# Substitutions in a nanobody designed against a DUF4258 protein

The target is a DUF4258 domain-containing protein from Micrococcales, or possibly one domain of it.

Target sequence: MPIEWTTSAGKHKVPREDVLYAIANATGSEELQGHPGETTTVYVGHPHGQTDRYIEVIVAVRPPATLTIFHAMPLTDLYRHLI

Starting nanobody (both chains are numbered sequentially): EVQLVESGGGTVQPGGSLRLSCEVSGTGNLRLVMGWDRQAPGKQRELVATILSFDNTFYADSVKGRFAISRDKDKNTVYLEMNNLKPEDTAVYYCDVLAVRPGSPEPLHSWGQGTQVTVSS

Predicted complex (target, then binder):
């Protein structure tokens, strides 16, 4: 499955390895409303081991099989329930 | 080192069922995406199913409603349950994993050796 990074995914300067770590070890997730034919999910997780910090990451799975990351930043109140 | 070992392939009649298994080692808690691809003779390799964190799953349109991907609680073994099999499902099925690499923005993609699935009367 190819991974694509949008410009918006880099806006808050979260290192890409931290984004991927948070998805792999997420503490919560929620399906979001997205474009038809795509599945959009927010993940909340730690950016690495040995930290109390959380980040939020929004991804879409796009046909035929691309994982697109278009949002990554320190956790906001909107997704705090996914801790 | 990452290792993937597939099993459960075989020959079955149309309408039959098979369960593929894949044991994954060498990734620790760094498994980003696990899944199954397939390749039929003379065809391009295609995605069949994937599984991400919180068991969020995705399927190729050709297998939706017939195939189910899952994994064990330890996330070391991924399964593909294949039901209502058709001749067009005949292919080598490959397990794969996309793993986070600490200190790198590029994940590591690894595949198993493949297991043959044949659907014929």
């Amino acid at each position: 499955m190819p991974i694509e990074w949008t410009t918006s995914a880099g806006k808050h300067k979260v290192p890409r390895e931290d984004v991927l770590y948070a998805i792999a070890n997420a503490t919560g997730s929620e399906e979001l409303q997205g474009h038809p034919g795509e599945t959009t999910t927010v993940y909340v997780g730690h950016p690495h081991g040995q930290t109390d910090r959380y980040i939020e990451v929004i991804v879409a799975v796009r046909p035929p099989a691309t994982l697109t990351i278009f949002h990554a930043m320190p956790l906001t109140d909107l997704y705090r329930h996914l801790i | 080192e990452v290792q993937l070992v597939e099993s459960g392939g075989g020959t079955v009649q149309p309408g039959g069922s098979l369960r593929l298994s894949c044991e994954v080692s060498g990734t620790g808690n760094l498994r980003l995406v696990m899944g199954w691809d397939r390749q039929a003779p003379g065809k391009q390799r295609e995605l069949v199913a994937t599984i991400l964190s919180f068991d969020n799953t995705f399927y190729a349109d050709s297998v939706k409603g017939r195939f189910a991907i899952s994994r064990d609680k330890d996330k070391n073994t991924v399964y593909l349950e294949m039901n209502n099999l058709k001749p067009e499902d005949t292919a080598v099925y490959y397990c794969d994993v996309l793993a986070v690499r600490p200190g790198s923005p590029e994940p590591l993609h690894s595949w198993g050796q493949g297991t043959q699935v044949t659907v014929s009367s």

All structures and binding outcomes described here are computed predictions, not experimental measurements.

Trial 1. The substitution S53P alters a CDR2 serine that hydrogen-bonds to the backbone of target I23 and A24 and rests against target Y43. The change is predicted to strengthen binding. Proline gives up the serine's hydrogen bonds but packs against I23 and Y43, and its backbone hydrogen-bonds to Y43. Elsewhere, binder L52 gains contact with target V61, while binder N29 loses a backbone hydrogen bond to target N25. The ring probably suits this largely nonpolar spot and may also stiffen the loop. This variant becomes the parent sequence, the best design so far, on which further substitutions are made and against which they are judged.

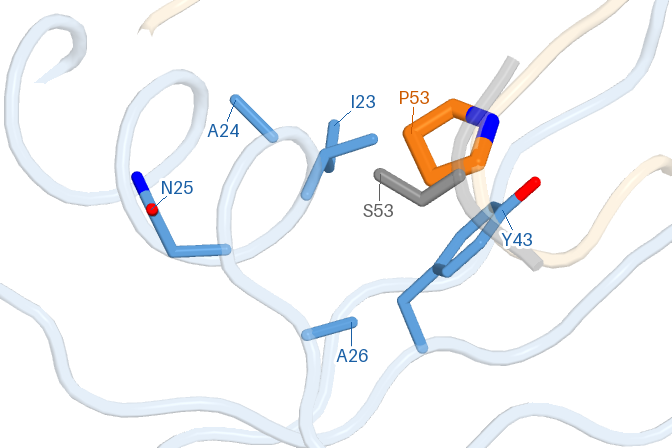
S53P near target I23, A24 and Y43, with the old side chain in gray, the new one in orange and target residues in blue. Here and below, any dashes link polar atoms that lie close in one sampled model; only those that persist from model to model count as bonds in the text.

Trial 2. L52D places a carboxylate in CDR2 where leucine touches V61, on a target strand. The substitution is predicted to be harmless, though it brings no gain. Aspartate loses V61 and instead packs against and hydrogen-bonds to target Y43, while other contacts shift around the interface. The new polar interaction may roughly repay the lost hydrophobic one. The parent sequence keeps L52.

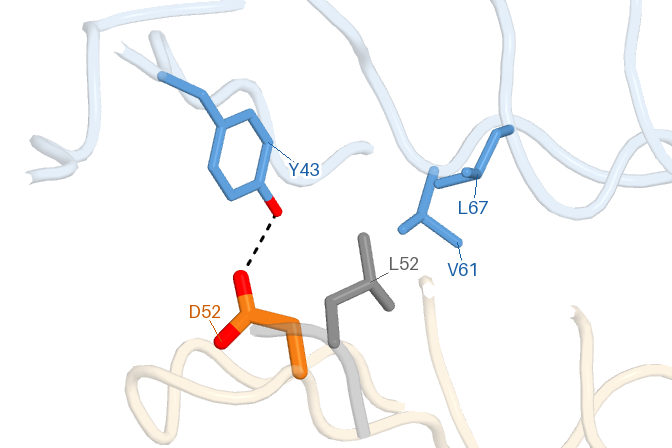
L52D with target Y43, V61 and L67.

Trial 3. In CDR3, V100F enlarges a side chain that touches L20 on the target helix. The variant is more likely to bind, by the model. Phenylalanine retains L20 and extends to target E17 and Y21, and binder V33 picks up target T66 and L67. The likely explanation is that a broad aromatic ring covers a stretch of helix that the short valine cannot span. V100F is carried forward.

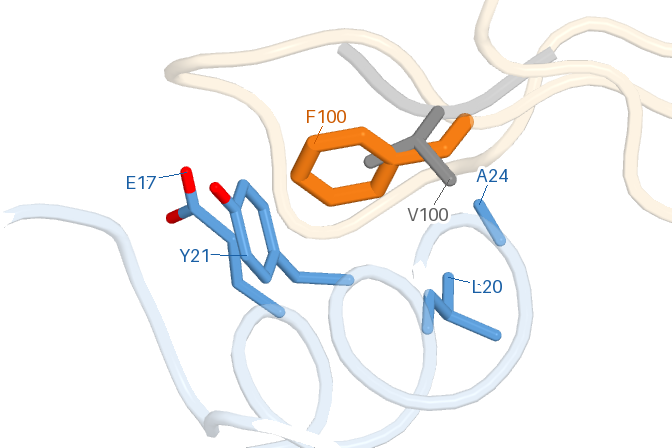
V100F with target E17, L20, Y21 and A24.

Trial 4. F58Y adds a hydroxyl to a CDR2 ring that lies against target T39, V61 and P63. This variant underperforms the parent sequence in silico. Of those partners, tyrosine keeps only V61, and it forms no hydrogen bond in return. A polar group probably sits poorly on the nonpolar surface of V61 and P63, displacing the ring. F58 is retained.

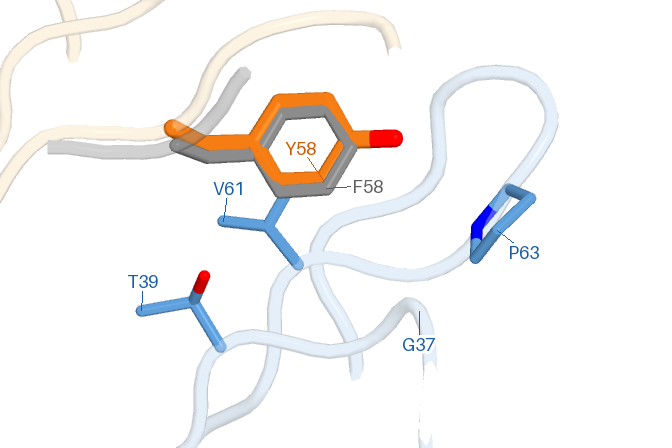
F58Y with target G37, T39, V61 and P63.

Trial 5. F54L replaces the CDR2 phenylalanine that lies along target A26, T27, G28 and S29, where a loop leads into a strand. The substitution is predicted to stabilize the complex. Leucine keeps A26, G28 and S29 and lets go of T27, so added contact does not explain the gain. These small target residues present a surface made largely of backbone, on which an aliphatic chain may settle more easily than a rigid ring. L54 joins the parent sequence.

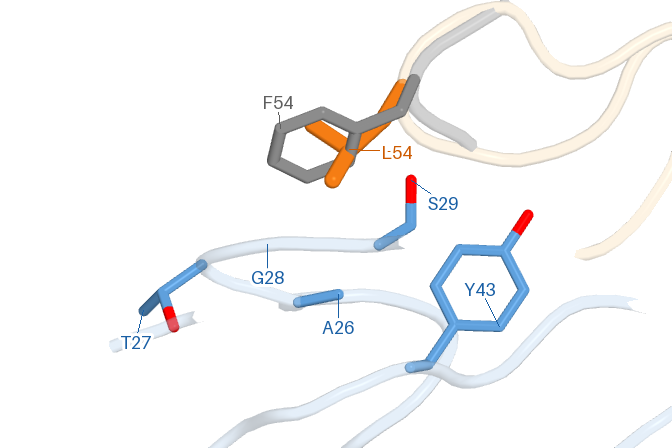
F54L with target A26 through S29 and Y43.

Trial 6. F58N/F100V/H109N changes CDR2 and CDR3 together. In the parent sequence, F58 touches target V61 and P63, F100 covers target E17, L20 and Y21, and H109 rests on target P2. The combination is predicted to weaken binding. N58 holds only V61, V100 holds only L20, and N109 merely grazes target M1. Binder G103 also loses a backbone hydrogen bond to target E17. The effects cannot be separated, although trial 3 suggests that returning to valine at position 100 accounts for some of the loss. None of the substitutions is kept.

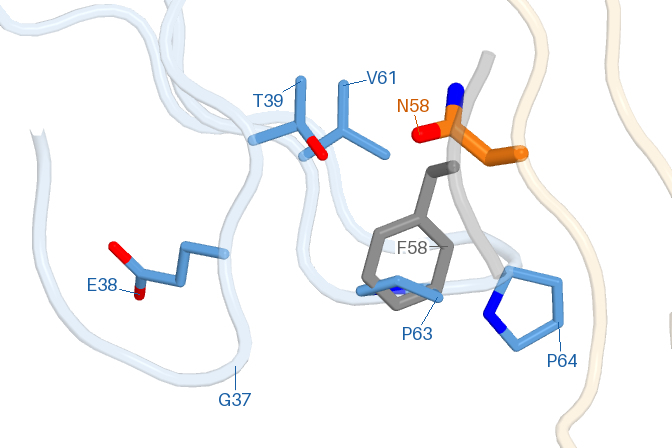
F58N with target T39, V61, P63 and neighboring residues.

Trial 7. N56P/P105A/H109Q alters CDR2 residue N56, which hydrogen-bonds to target S29 and Y43, and two CDR3 residues: P105, which skims target R16, E17 and L20, and H109, which touches target P2. By the model, this variant is less likely to bind. P56 contacts target T41 but cannot reproduce the asparagine's hydrogen bonds. A105 meets R16, and Q109 only brushes target M1 and P2. Binder L32 also comes away from target L20, I23 and A24. The lost hydrogen bonds and the looser hold on the helix are plausible causes, but no single substitution can be blamed. The parent sequence is unchanged.

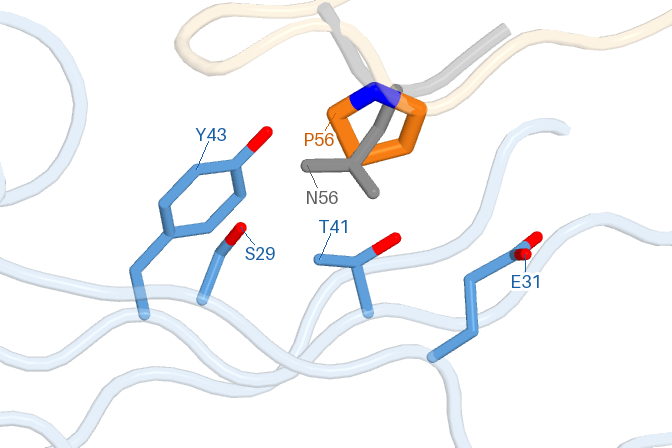
N56P with target S29, E31, T41 and Y43.

Trial 8. N29F/P107T/H109Q combines a change at CDR1 residue N29, which by now has no persistent target contact, with changes in CDR3, where P107 touches target I3 and L20 and H109 touches target P2. Together they are predicted to be helpful. F29 also lacks a stable partner, T107 preserves the proline's contacts, and Q109 keeps P2 while adding a hydrogen bond to target T66. Nearby, binder L98 moves from target I3 to L67, binder F100 exchanges target E17 for A24, and binder G103 loses its hydrogen bond to E17. The bond to T66 may contribute, but Q109 did not form it in trial 7, so the credit belongs to the set as a whole. All three substitutions enter the parent sequence.

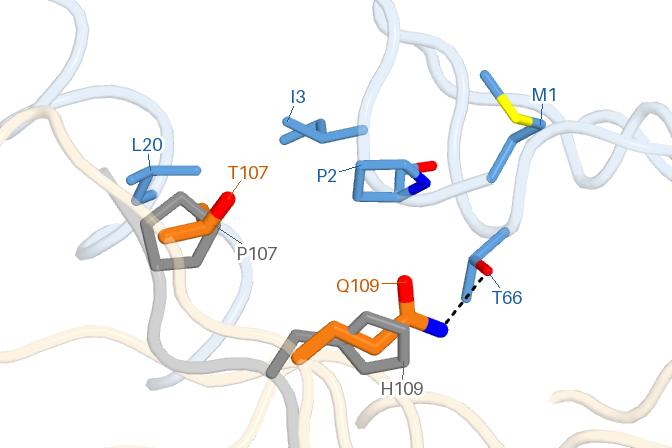
P107T and H109Q with target M1, P2, I3, L20 and T66.

Trial 9. L52Y/P53M/T57L introduces larger side chains into CDR2. Beforehand, L52 touches target V61, P53 packs against target I23 and Y43, and T57 has only glancing contact with target T39. The variant is predicted to destabilize the complex severely. Yet Y52 still touches V61, and M53 keeps the proline's contacts, including the backbone hydrogen bond, while adding target L67. L57 finds no lasting partner, and binder L32 loses target L20. These modest changes do not explain so large a drop. Crowding or the loss of proline's rigidity may be responsible, but neither is tested separately. The variant is discarded.

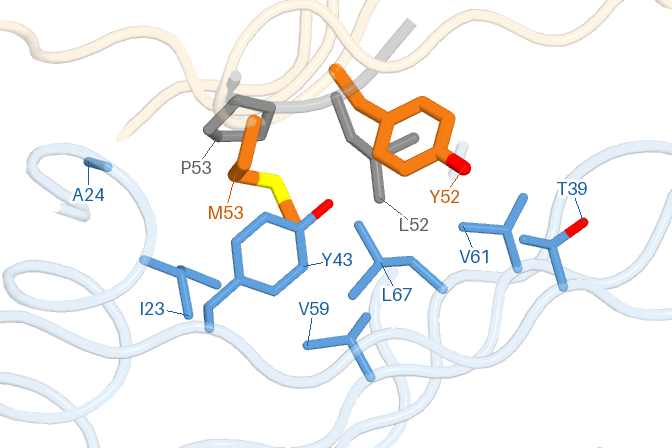
L52Y and P53M with target I23, Y43, V61, L67 and neighboring residues.

Trial 10. L54Y puts an aromatic ring in place of the CDR2 leucine that touches target A26, G28 and S29. The substitution is predicted to be harmful. Tyrosine keeps those contacts, reaches target T27 and even hydrogen-bonds to its backbone. Taken with trial 5, this suggests that a ring fits the site less comfortably than leucine, and it shows that an extra hydrogen bond need not improve a design. L54 stays.

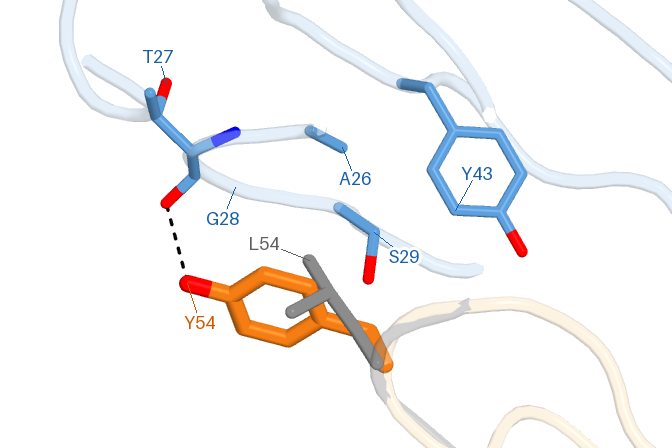
L54Y with target A26 through S29 and Y43.

Trial 11. F58S exchanges the CDR2 ring lying on target V61 and P63 for a small polar side chain. Binding is predicted to weaken. Serine hydrogen-bonds to target T39 and still touches V61, but P63 is lost. In CDR3, L98 loses target L67 and T107 loses target L20. Tyrosine, asparagine and serine at position 58 all add polarity and all give up P63, which suggests that the site needs a nonpolar group long enough to bridge V61 and P63. The parent sequence keeps F58.

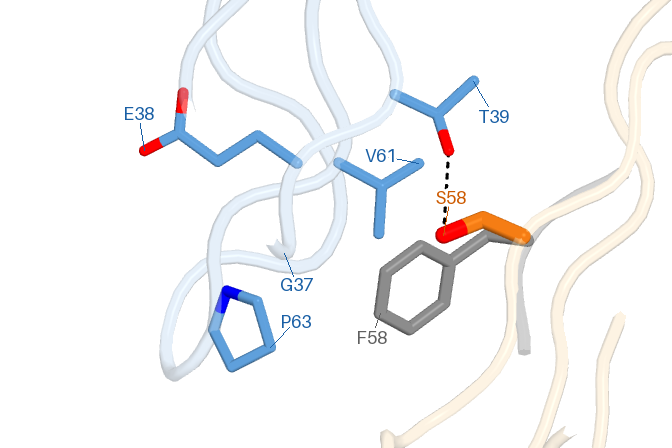
F58S with target G37, E38, T39, V61 and P63.

Trial 12. P105F replaces the CDR3 proline that lightly brushes R16, E17 and L20 of the target helix. In silico, the variant underperforms the parent sequence. Phenylalanine packs against E17, and binder L98 regains target I3, but binder F100 loses target A24 and binder T107 loses target L20. A charged glutamate is a poor partner for a large hydrophobic ring, and removing the proline may also disturb the loop that positions these neighbors. P105 is retained.

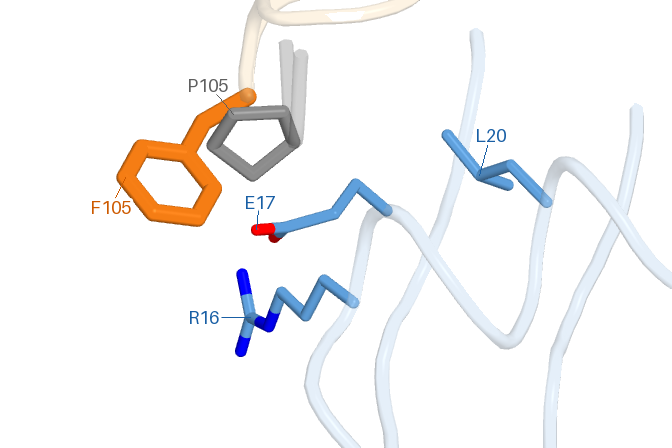
P105F with target R16, E17 and L20.

Trial 13. S104I makes a CDR3 residue larger and more hydrophobic at a position where serine only grazes target E17 and L20. The substitution is predicted to be neutral. Isoleucine makes the same marginal contacts, and binder L98 adds target P2. Position 104 probably lies too near the rim of the interface for the extra nonpolar surface to be buried. The substitution is not adopted.

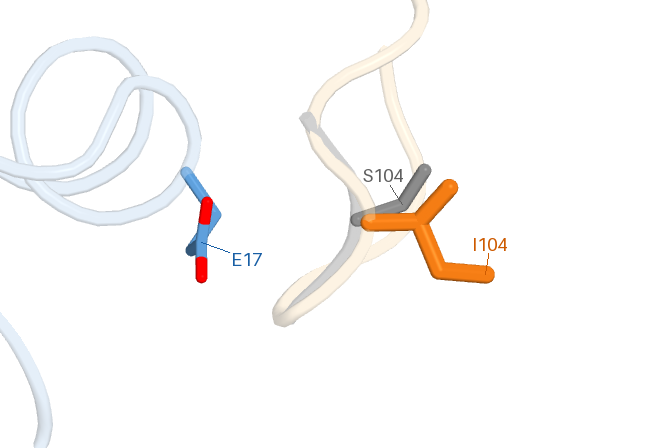
S104I with target E17.

Trial 14. L32E introduces a charge into CDR1 where leucine packs against L20, I23 and A24 of the target helix. The model rates this variant less likely to bind. Glutamate keeps only A24. The disruption spreads within CDR1, as L30 loses target Y21 and A24 and V33 loses target T66, and new CDR3 contacts evidently do not compensate. This hydrophobic face of the helix offers a carboxylate no partner, so burying one there is probably costly. L32 remains in the parent sequence.

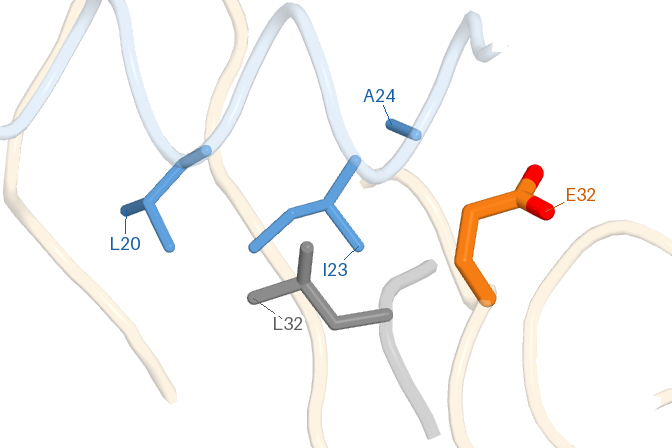
L32E with target L20, I23 and A24.

Trial 15. E106D shortens an acidic CDR3 side chain that has no sustained contact with the target. Predicted binding is essentially unchanged. Aspartate likewise stays clear of the target, and a change that preserves charge outside the contact surface would be expected to matter little. The parent sequence keeps E106.

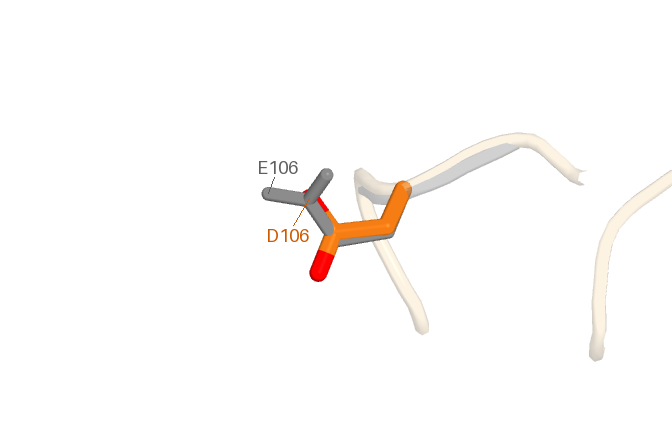
E106D, with no target residue near enough to be drawn.

Trial 16. L54M substitutes an unbranched, flexible chain for the CDR2 leucine on target A26, G28 and S29. The variant performs about as well as the parent sequence in silico. Methionine keeps those contacts and adds target T27. Since phenylalanine and tyrosine also reach T27, that contact appears to matter less than having an adaptable, nonaromatic side chain. L54 is retained.

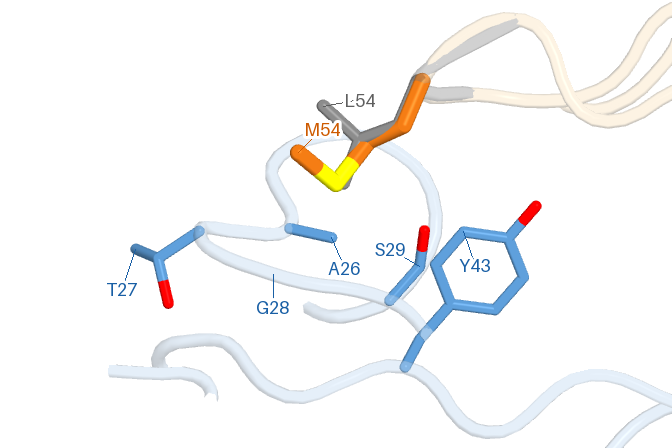
L54M with target A26 through S29 and Y43.

The best design overall is the one from trial 8. It carries N29F/S53P/F54L/V100F/P107T/H109Q, has a confidently modelled interface, and is predicted to be far more likely to bind than the starting nanobody.

Final sequence: EVQLVESGGGTVQPGGSLRLSCEVSGTGFLRLVMGWDRQAPGKQRELVATILPLDNTFYADSVKGRFAISRDKDKNTVYLEMNNLKPEDTAVYYCDVLAFRPGSPETLQSWGQGTQVTVSS

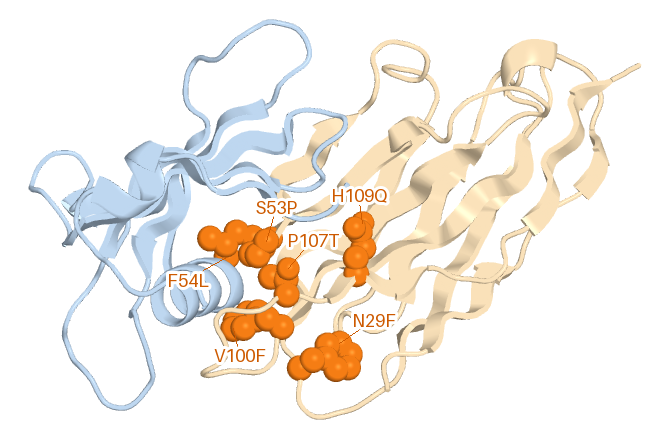
The final complex, with the target in pale blue, the binder in pale orange and the side chains that differ from the start as orange spheres.

The predictions favor a binder that covers the target's helical face at L20, Y21, I23 and A24 with hydrophobic side chains. Binder L30, L32 and F100 do this, with phenylalanine preferred to valine at position 100 and leucine preferred to glutamate at position 32. In CDR2, the favored residues are proline at 53 against target I23 and Y43, leucine or methionine at 54 along target A26 to S29, and phenylalanine at 58 across target V61 and P63.

Polar residues are best placed where they have partners, as with binder N56 at target S29 and Y43 and binder Q109 at target T66, although neither was tested alone. Binder V33 and L98 on target T66 and L67, and binder T107 on target I3 and L20, complete the modelled interface. There is some latitude at binder position 52, which accepts aspartate, at 104, which accepts isoleucine, and at 106, which accepts aspartate. The predictions argue against a negative charge at binder position 32, an aromatic ring at 54, polar replacements at 58, phenylalanine in place of P105 and, most strongly, the simultaneous enlargement of positions 52, 53 and 57.